The binder covers a surface made of a β-strand, the loop leading into it and parts of two neighbouring helices, with a second strand at the rim. This surface offers exposed backbone for hydrogen bonding and a hydrophobic patch bordered by polar side chains. It belongs to the target, a plasmid stabilization system protein from the unclassified Parcubacteria group.

Target sequence: MAKWTIILSPLAIGHFNDLQPKQRQIIAHAIDRMHDNPFIGDVKALQGKEWKGRYRKRVGRFRIIFIPYQKILHIKISAIVMRSEQTYW

Starting minibinder, 69 residues: MEYRFRIISETKDSALIRFINDDEVVEVKLDLKSPSNRETLKILKAKRGRDKVRVIILSKNSIAVAEPQ

Co-folded model of the target and the binder:
């Protein structure tokens, strides 16, 4: 039974809508699985004070940046961005 | 995407929701045995007075809603 409710920021919706169709399908599937457990897969907490409480999930060339609010069981997806060679985080 | 929506039917176990915009009409069936889907439906119902809502349709059985700006 899915327990986490997924909310996207306006920025993340824009990022999702800008994905090419094949990538959009892959990312949609990855987001859908987060209802059950957002921490499965290649997930790490982001380092640095400006990223406090944020995590990134790697999905192919992309990272899904999200904030879990455990008290209300919400996941806020704040960005969906392409990885660069300079940012392997 | 922005959609208008209509709840076509709702039982204790499921809700059928039609999302409509200029480009498409999509029906999504939410399994209400899922706490996540019940919360999602509650959020969507709170937006019923608005002209359009922003959602991502993840599959025929799943959506995610936008946070207001």
């Amino acid at each position: 039974m899915a327990k986490w409710t997924i909310i996207l920021s306006p920025l993340a919706i824009g990022h999702f809508n800008d994905l090419q169709p094949k990538q959009r399908q892959i990312i949609a599937h990855a987001i859908d699985r987060m209802h059950d457990n957002p921490f499965i897969g290649d997930v790490k907490a982001l380092q640095g004070k400006e990223w406090k409480g944020r995590y990134r999930k790697r999905v192919g060339r992309f990272r899904i940046i999200f904030i879990p609010y455990q008290k209300i069981l919400h996941i806020k997806i704040s960005a969906i961005v392409m990885r660069s060679e300079q940012t392997y985080w | 995407m922005e959609y208008r929506f209509r709840i076509i039917s709702e039982t204790k176990d499921s809700a059928l929701i039609r999302f409509i915009n200029d480009d498409e009409v999509v029906e999504v069936k939410l399994d209400l045995k899922s706490p996540s889907n019940r919360e999602t439906l509650k959020i969507l119902k709170a937006k019923r007075g608005r002209d359009k809502v922003r959602v991502i349709i993840l599959s025929k059985n799943s959506i995610a809603v936008a946070e207001p700006q």

All structures and binding outcomes here are computed predictions, not measurements. Each mutant is made from, and compared with, the parent sequence, meaning the best design so far. Mutations always refer to the binder.

## Mutant 1

Does the K33E, S36N, I43R mutant outperform the starting design at binding?

Prediction: No, it underperforms badly. In the binder's helix, Ser36 hydrogen-bonds to the backbone of target Ala2 and Trp4, whereas Asn36 only rests against Ala2 and His35. Glu33 gives up a faint contact, and although Arg43 reaches target Ile7, binder Ser34 and Glu39 lose hydrogen bonds. The helix seems less well seated.

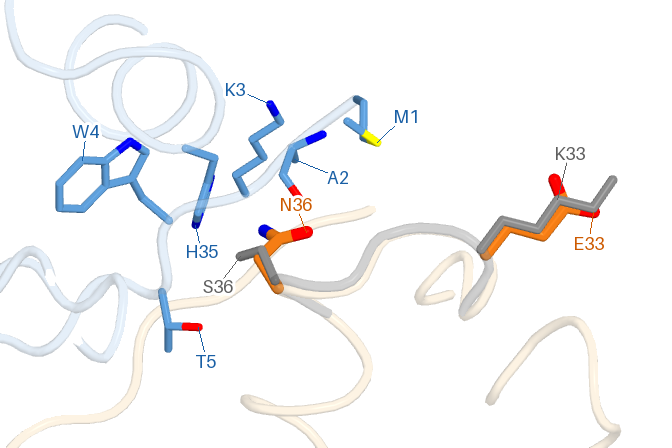
S36N and K33E near target Met1 to Thr5 and His35, with old side chains gray, new ones orange and target residues blue. The close-ups each come from a single predicted structure, whose polar contacts are dashed; a bond that most other predictions lack is treated as absent in the text.

## Mutant 2

Is E39R with I56N an upgrade?

Prediction: No, a steep downgrade, with no reliable placement on the target. In the parent sequence, helix residue Glu39 hydrogen-bonds to target His74, and strand residue Ile56 nestles against target Leu8, Ile13 and Phe16. Either the charge reversal or a polar amide in that oily patch could be responsible.

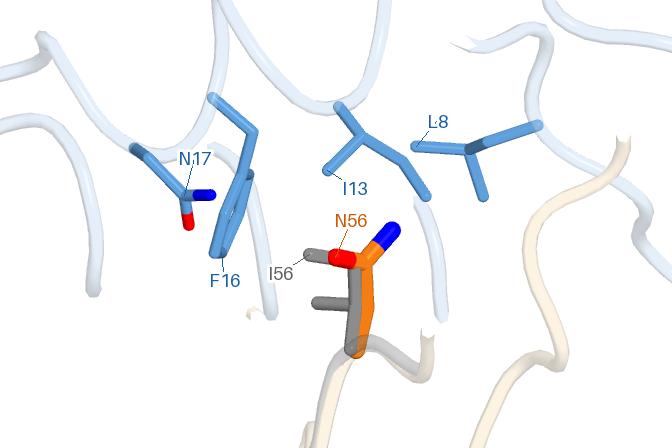
I56N, overlaid on the parent's pose, beside target Leu8, Ile13 and Phe16.

## Mutant 3

How do I56P and A66T affect complex formation?

Prediction: It is strongly disfavoured, and the binder's position becomes uncertain. Binder Ile56 and Ala66 lie on separate strands, both touching target Ile13. Proline lacks the backbone NH used in strand pairing and may distort the sheet, while branched threonine may crowd the interface.

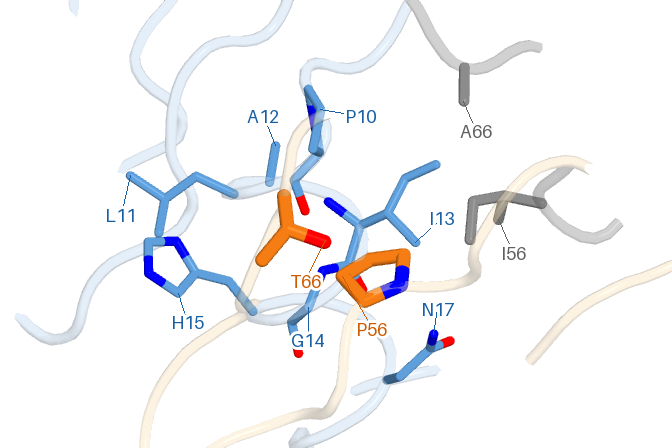
I56P and A66T, overlaid on the parent's pose, near target Pro10, Ile13 and Asn17.

## Mutant 4

Is it true that K33M, I56M and E67S would leave binding unaffected?

Prediction: No, binding would drop sharply, with no convincing complex. Binder Lys33 only grazes target Met1, so the other changes are likelier causes. Serine cannot replace the salt bridge from binder loop residue Glu67 to target Lys76, and flexible methionine may fit the hydrophobic patch less neatly than isoleucine.

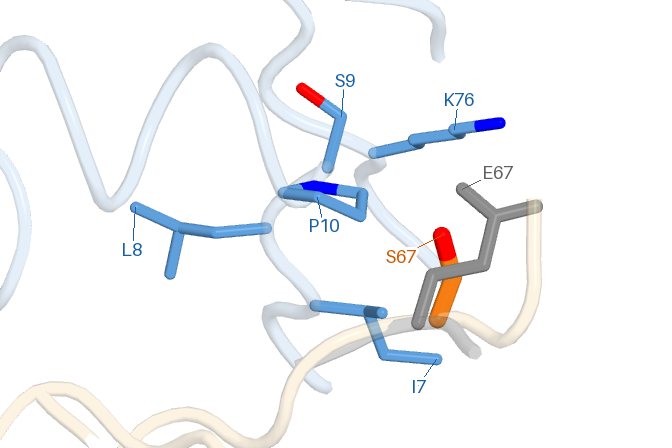
E67S beside target Ile7, Leu8 and Lys76.

## Mutant 5

Do R54K, I56N and S59R undermine what the parent sequence does well?

Prediction: Yes, severely, leaving no dependable binding arrangement. All three share a binder strand, where Arg54 meets target Pro10 and Ser59 brushes target Asp32. Asparagine again replaces the hydrophobic Ile56, making it a recurring suspect, though it is not tested alone.

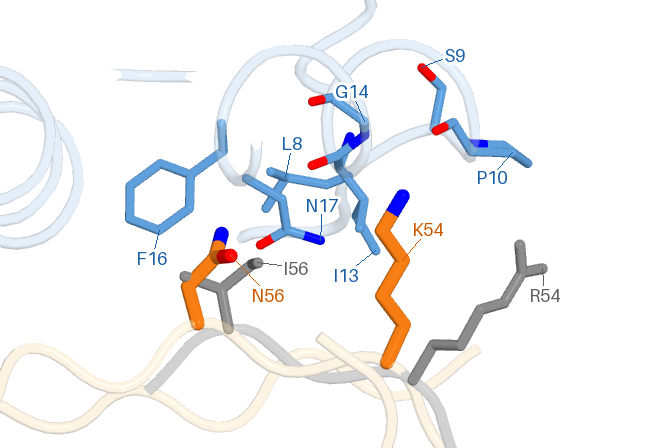
I56N and R54K, overlaid on the parent's pose, near target Leu8, Pro10, Ile13 and Phe16.

## Mutant 6

Which direction does binding move with S36G and V53A?

Prediction: Upward. Gly36 keeps the backbone hydrogen bond to target Ala2 and trades serine's bond to Trp4 for one from its own backbone to Thr5. Binder Val65 also gains a backbone bond to target Ile6, extending the strand pairing. Removing the side chain plausibly lets the helix settle closer. Position 53 has no lasting target contact either way, but could act indirectly. Both mutations carry forward.

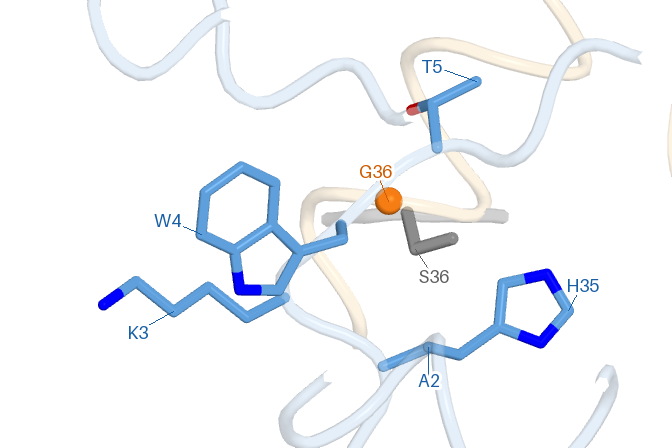
S36G beside target Ala2, Trp4 and Thr5.

## Mutant 7

Does the T40N, A66Q mutant bind better than the new parent sequence?

Prediction: No, it underperforms. Gln66 leans on target Pro10 and Ile13, where alanine makes only light contact, and helix position 40 stays marginal. Meanwhile binder Glu39 loses its hydrogen bond to target His74, so the extra packing may come at the expense of fit elsewhere.

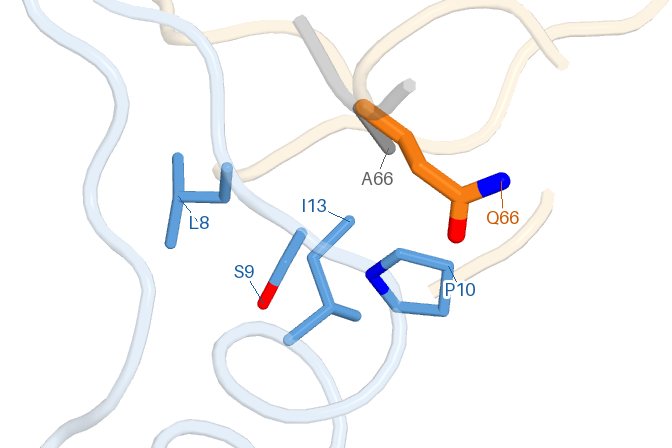
A66Q beside target Pro10 and Ile13.

## Mutant 8

Do E39G, E67Q and Q69R amount to an upgrade?

Prediction: No, a major downgrade, and the docking is unresolved. Glycine removes the side chain that bonds to target His74, and neutral glutamine cannot form a salt bridge with target Lys76. Arg69, replacing a glutamine that skims target Pro10, adds positive charge near a rim that appears to prefer acids.

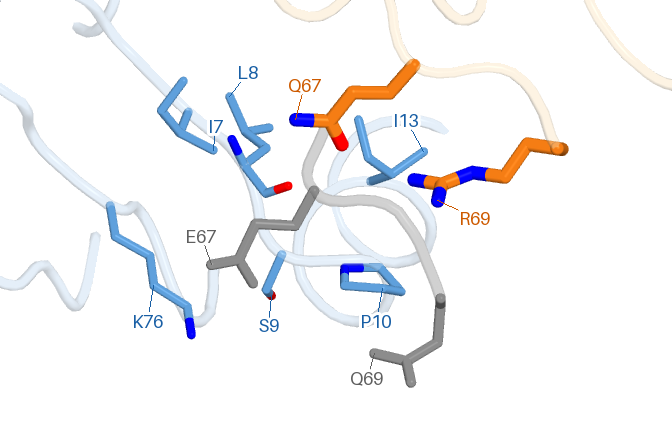
E67Q and Q69R, overlaid on the parent's pose, near target Ile7, Pro10 and Lys76.

## Mutant 9

What happens to complex formation with K33V, G36I and N37F?

Prediction: It is heavily disfavoured. Val33 loses a slight contact, but Ile36 presses against target Ala2, Lys3, Trp4 and His35, and Phe37 also meets His35. However, both hydrogen bonds of binder Gly36 disappear, as does the one from Val65 to target Ile6. Bulk here probably props the backbones apart.

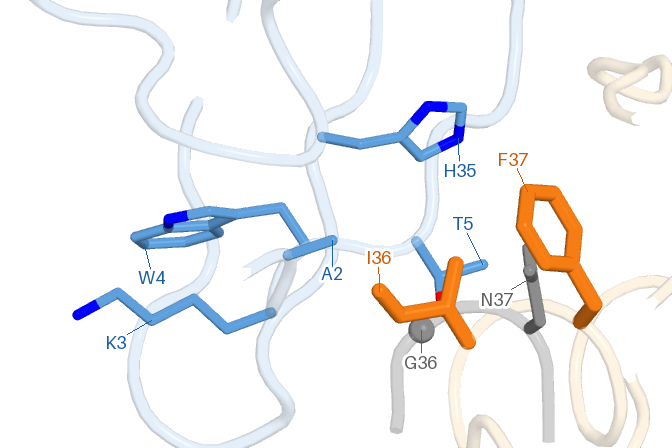
G36I and N37F beside target Ala2 to Thr5 and His35.

## Mutant 10

Would G36E, R54Y and S62R leave binding unchanged?

Prediction: No, binding would fall steeply, and no trustworthy complex emerges. Glutamate adds bulk and charge where Gly36 approaches the target backbone, while long arginine replaces the compact Ser62 that hydrogen-bonds to target Asp32. Crowding at either is plausible. Binder Arg54 only grazes target Pro10, so tyrosine's role is unclear.

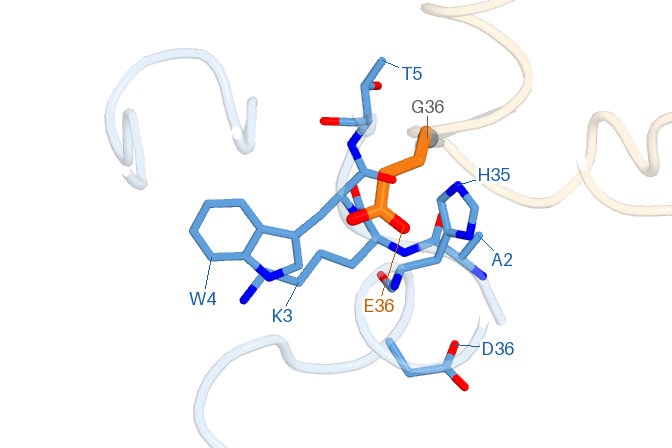
G36E, overlaid on the parent's pose, near target Ala2 to Thr5, His35 and Asp36.

## Mutant 11

Do I20E and L58M undermine the parent sequence's hold on the target?

Prediction: No, they build on it. Like leucine, Met58 reaches from its strand to Ala28, Ile31 and Asp32 on a target helix. The gains lie elsewhere: binder Ile56 meets target Leu8, Ser62 bonds to target His35, and the binder's Met1 backbone bonds to target Asn17. Flexibility at 58 may permit better seating, while position 20 stays off the interface. Both mutations join the parent sequence.

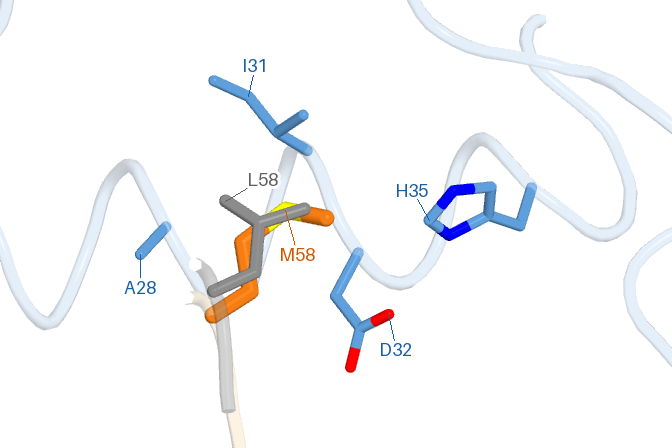
L58M beside target Ala28, Ile31, Asp32 and His35.

## Mutant 12

Which way does binding move with M58L and S59G?

Prediction: Downward. Leu58 touches the same helix residues as methionine, but Gly59 loses serine's light contact with target Asp32. Binder Ile56 shifts from target Leu8 to Ile13, Ala66 also leaves Leu8, and the bond to target Asn17 goes. This fits a benefit from methionine, although glycine may also loosen the strand.

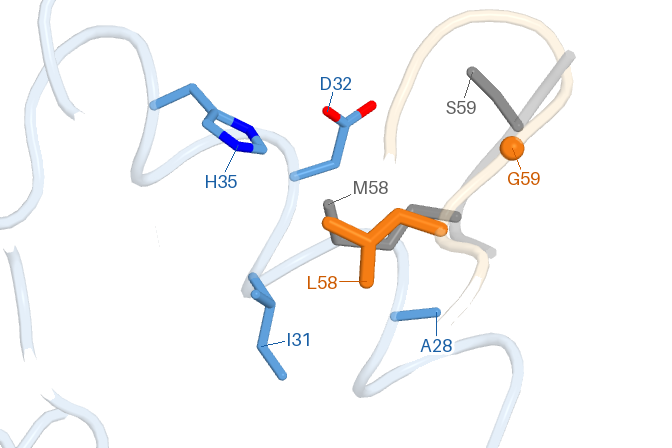
M58L and S59G beside target Ala28, Ile31 and Asp32.

## Mutant 13

Does the S62G, A66S mutant outperform the parent sequence?

Prediction: No, it falls far short, with no well-defined position on the target. Both mutations lie in the binder's pairing strand. Glycine removes the hydroxyl that bonds to target Asp32 and His35, while serine introduces one where alanine touches target Leu8 and Ile13. Each plausibly mismatches its surroundings.

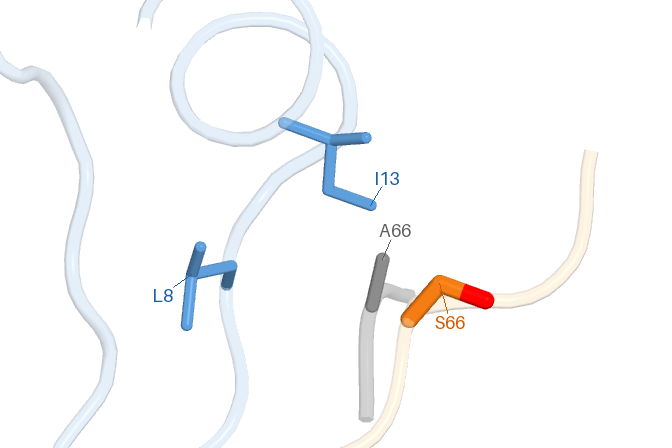
A66S beside target Leu8 and Ile13.

## Mutant 14

Is the combination of E39D, I56R and A64L an upgrade?

Prediction: No, a large downgrade, without a credible docked structure. Arginine brings charge to where Ile56 meets target Leu8 and Phe16. Shorter aspartate may not reach target His74, and leucine may overfill alanine's place against target Ile6. Their effects cannot be separated.

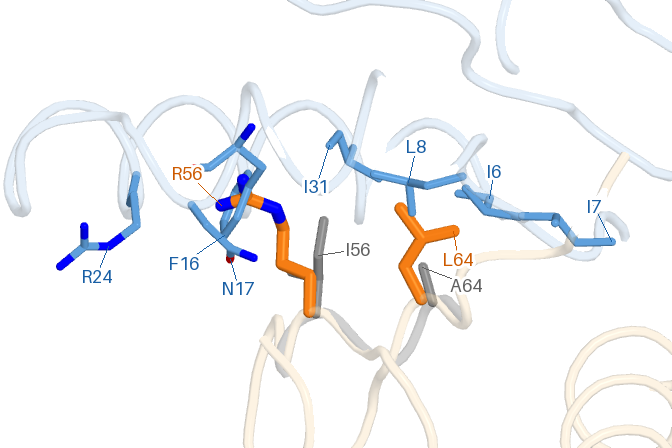
I56R and A64L, overlaid on the parent's pose, near target Ile6, Leu8, Phe16 and Ile31.

## Mutant 15

How does complex formation respond to R54Q, M58F and S59N?

Prediction: It is favoured. Phe58 keeps methionine's contacts with target Ala28, Ile31 and Asp32 and adds His35. That histidine now hydrogen-bonds to the backbone of binder Ile63 instead of to Ser62, and binder Ile56 regains target Ile13. Gln54 touches Ile13 more lightly than arginine does, and position 59 remains peripheral, so the broad aromatic ring is the likeliest contributor, though unproven. All three carry forward.

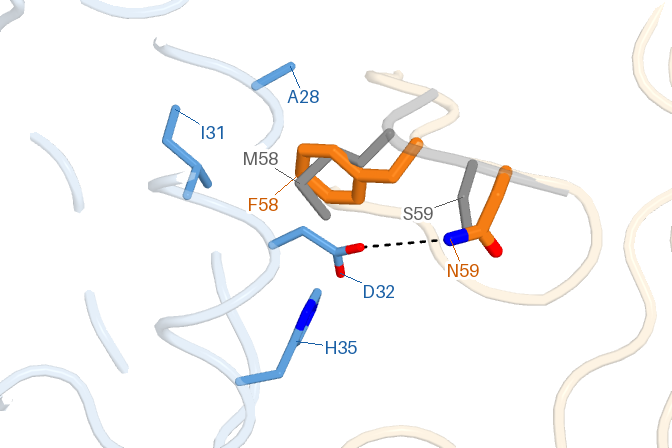
M58F and S59N beside target Ala28, Ile31, Asp32 and His35.

## Mutant 16

Is it true that E67R and P68L would make no difference to binding?

Prediction: No, binding would drop greatly. Arg67 keeps the backbone bond to target Leu8, but the salt bridge with target Lys76 gives way to two nearby positive charges, which probably repel. Leu68 loses proline's slight touch on target Pro10. Farther away, the binder's helix loses hydrogen bonds to target Ala2 and His74.

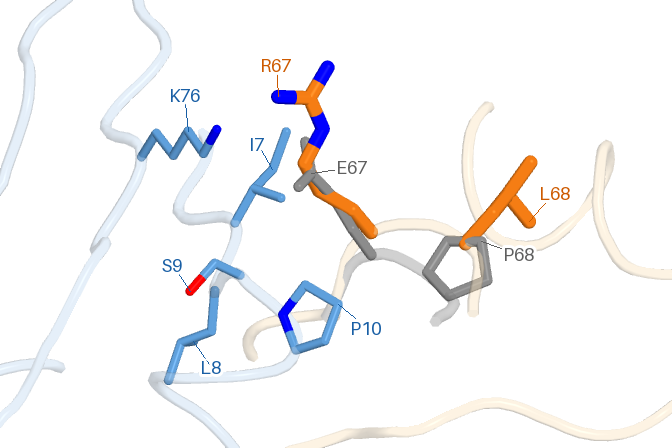
E67R and P68L beside target Leu8, Pro10 and Lys76.

## Mutant 17

Do F58A and V65L undermine what the parent sequence achieves?

Prediction: Yes, badly. Ala58 still touches target Ala28 and Asp32 but no longer reaches Ile31 or His35, probably leaving a gap. Leu65 preserves valine's backbone bonds to target Ile6 and Leu8, yet may share the blame. Binder Glu39, Ile43 and Ala66 also lose contacts, suggesting wider loosening.

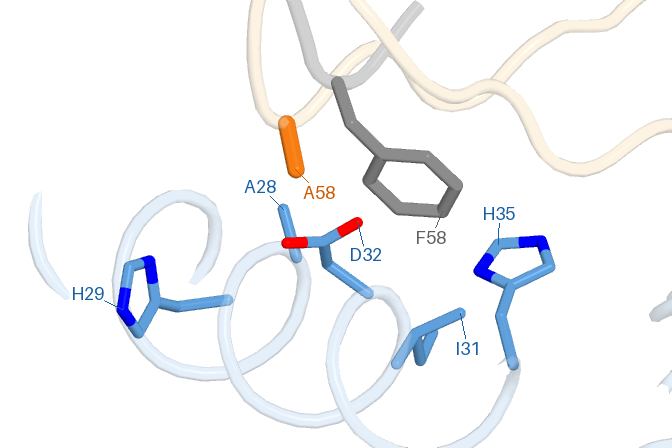
F58A beside target Ala28, Ile31, Asp32 and His35.

## Mutant 18

In which direction do A64F and V65I take binding?

Prediction: Far downward. Where Ala64 sits against target Ile6, Phe64 spreads across target Leu8 and the helix patch that binder Phe58 occupies. Phe58 loses target Ile31 and His35 and shifts toward His29, while Ile65 lacks valine's backbone bond to target Ile6. The two rings appear to compete for one site.

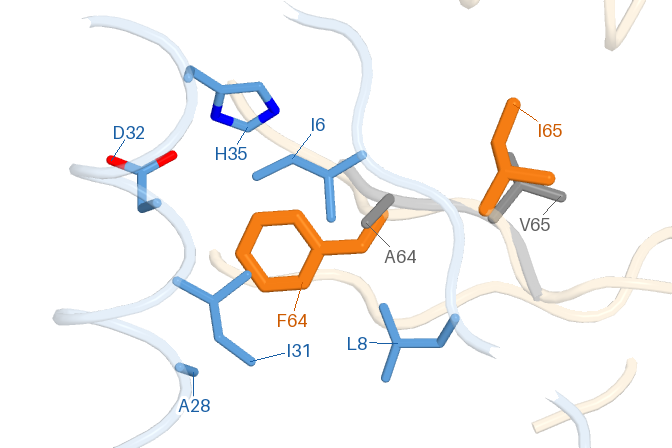
A64F and V65I beside target Ile6, Leu8, Ile31 and His35.

## What the target wants

The best design is mutant 15, predicted to bind far better than the start. It carries I20E, S36G, V53A, R54Q, L58F and S59N.

Final sequence: MEYRFRIISETKDSALIRFENDDEVVEVKLDLKSPGNRETLKILKAKRGRDKAQVIIFNKNSIAVAEPQ

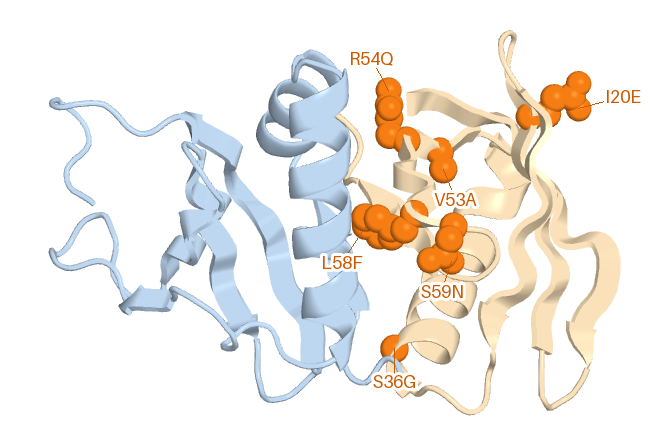
The final complex, with the target pale blue, the binder pale orange and side chains that differ from the start as orange spheres.

The predictions favour a binder strand that pairs with target Ile6 and Leu8 through the backbones of Val65 and Glu67, with small alanines at 64 and 66 and glycine at helix position 36. Hydrophobic bulk suits binder positions 56 and 58: isoleucine against target Leu8, Ile13 and Phe16, and phenylalanine against the helix from Ala28 to His35. At the edges, they favour binder Glu39 facing target His74, Glu67 facing target Lys76, and Ser62 facing target Asp32.

Because the mutations come in groups, each preference is an inference. Together, the predictions argue against polar residues or proline at 56, shrinking 58, enlarging 36, 64 or 66, and removing either glutamate's negative charge. Added side-chain contact does not appear to pay when it costs backbone hydrogen bonds across the interface.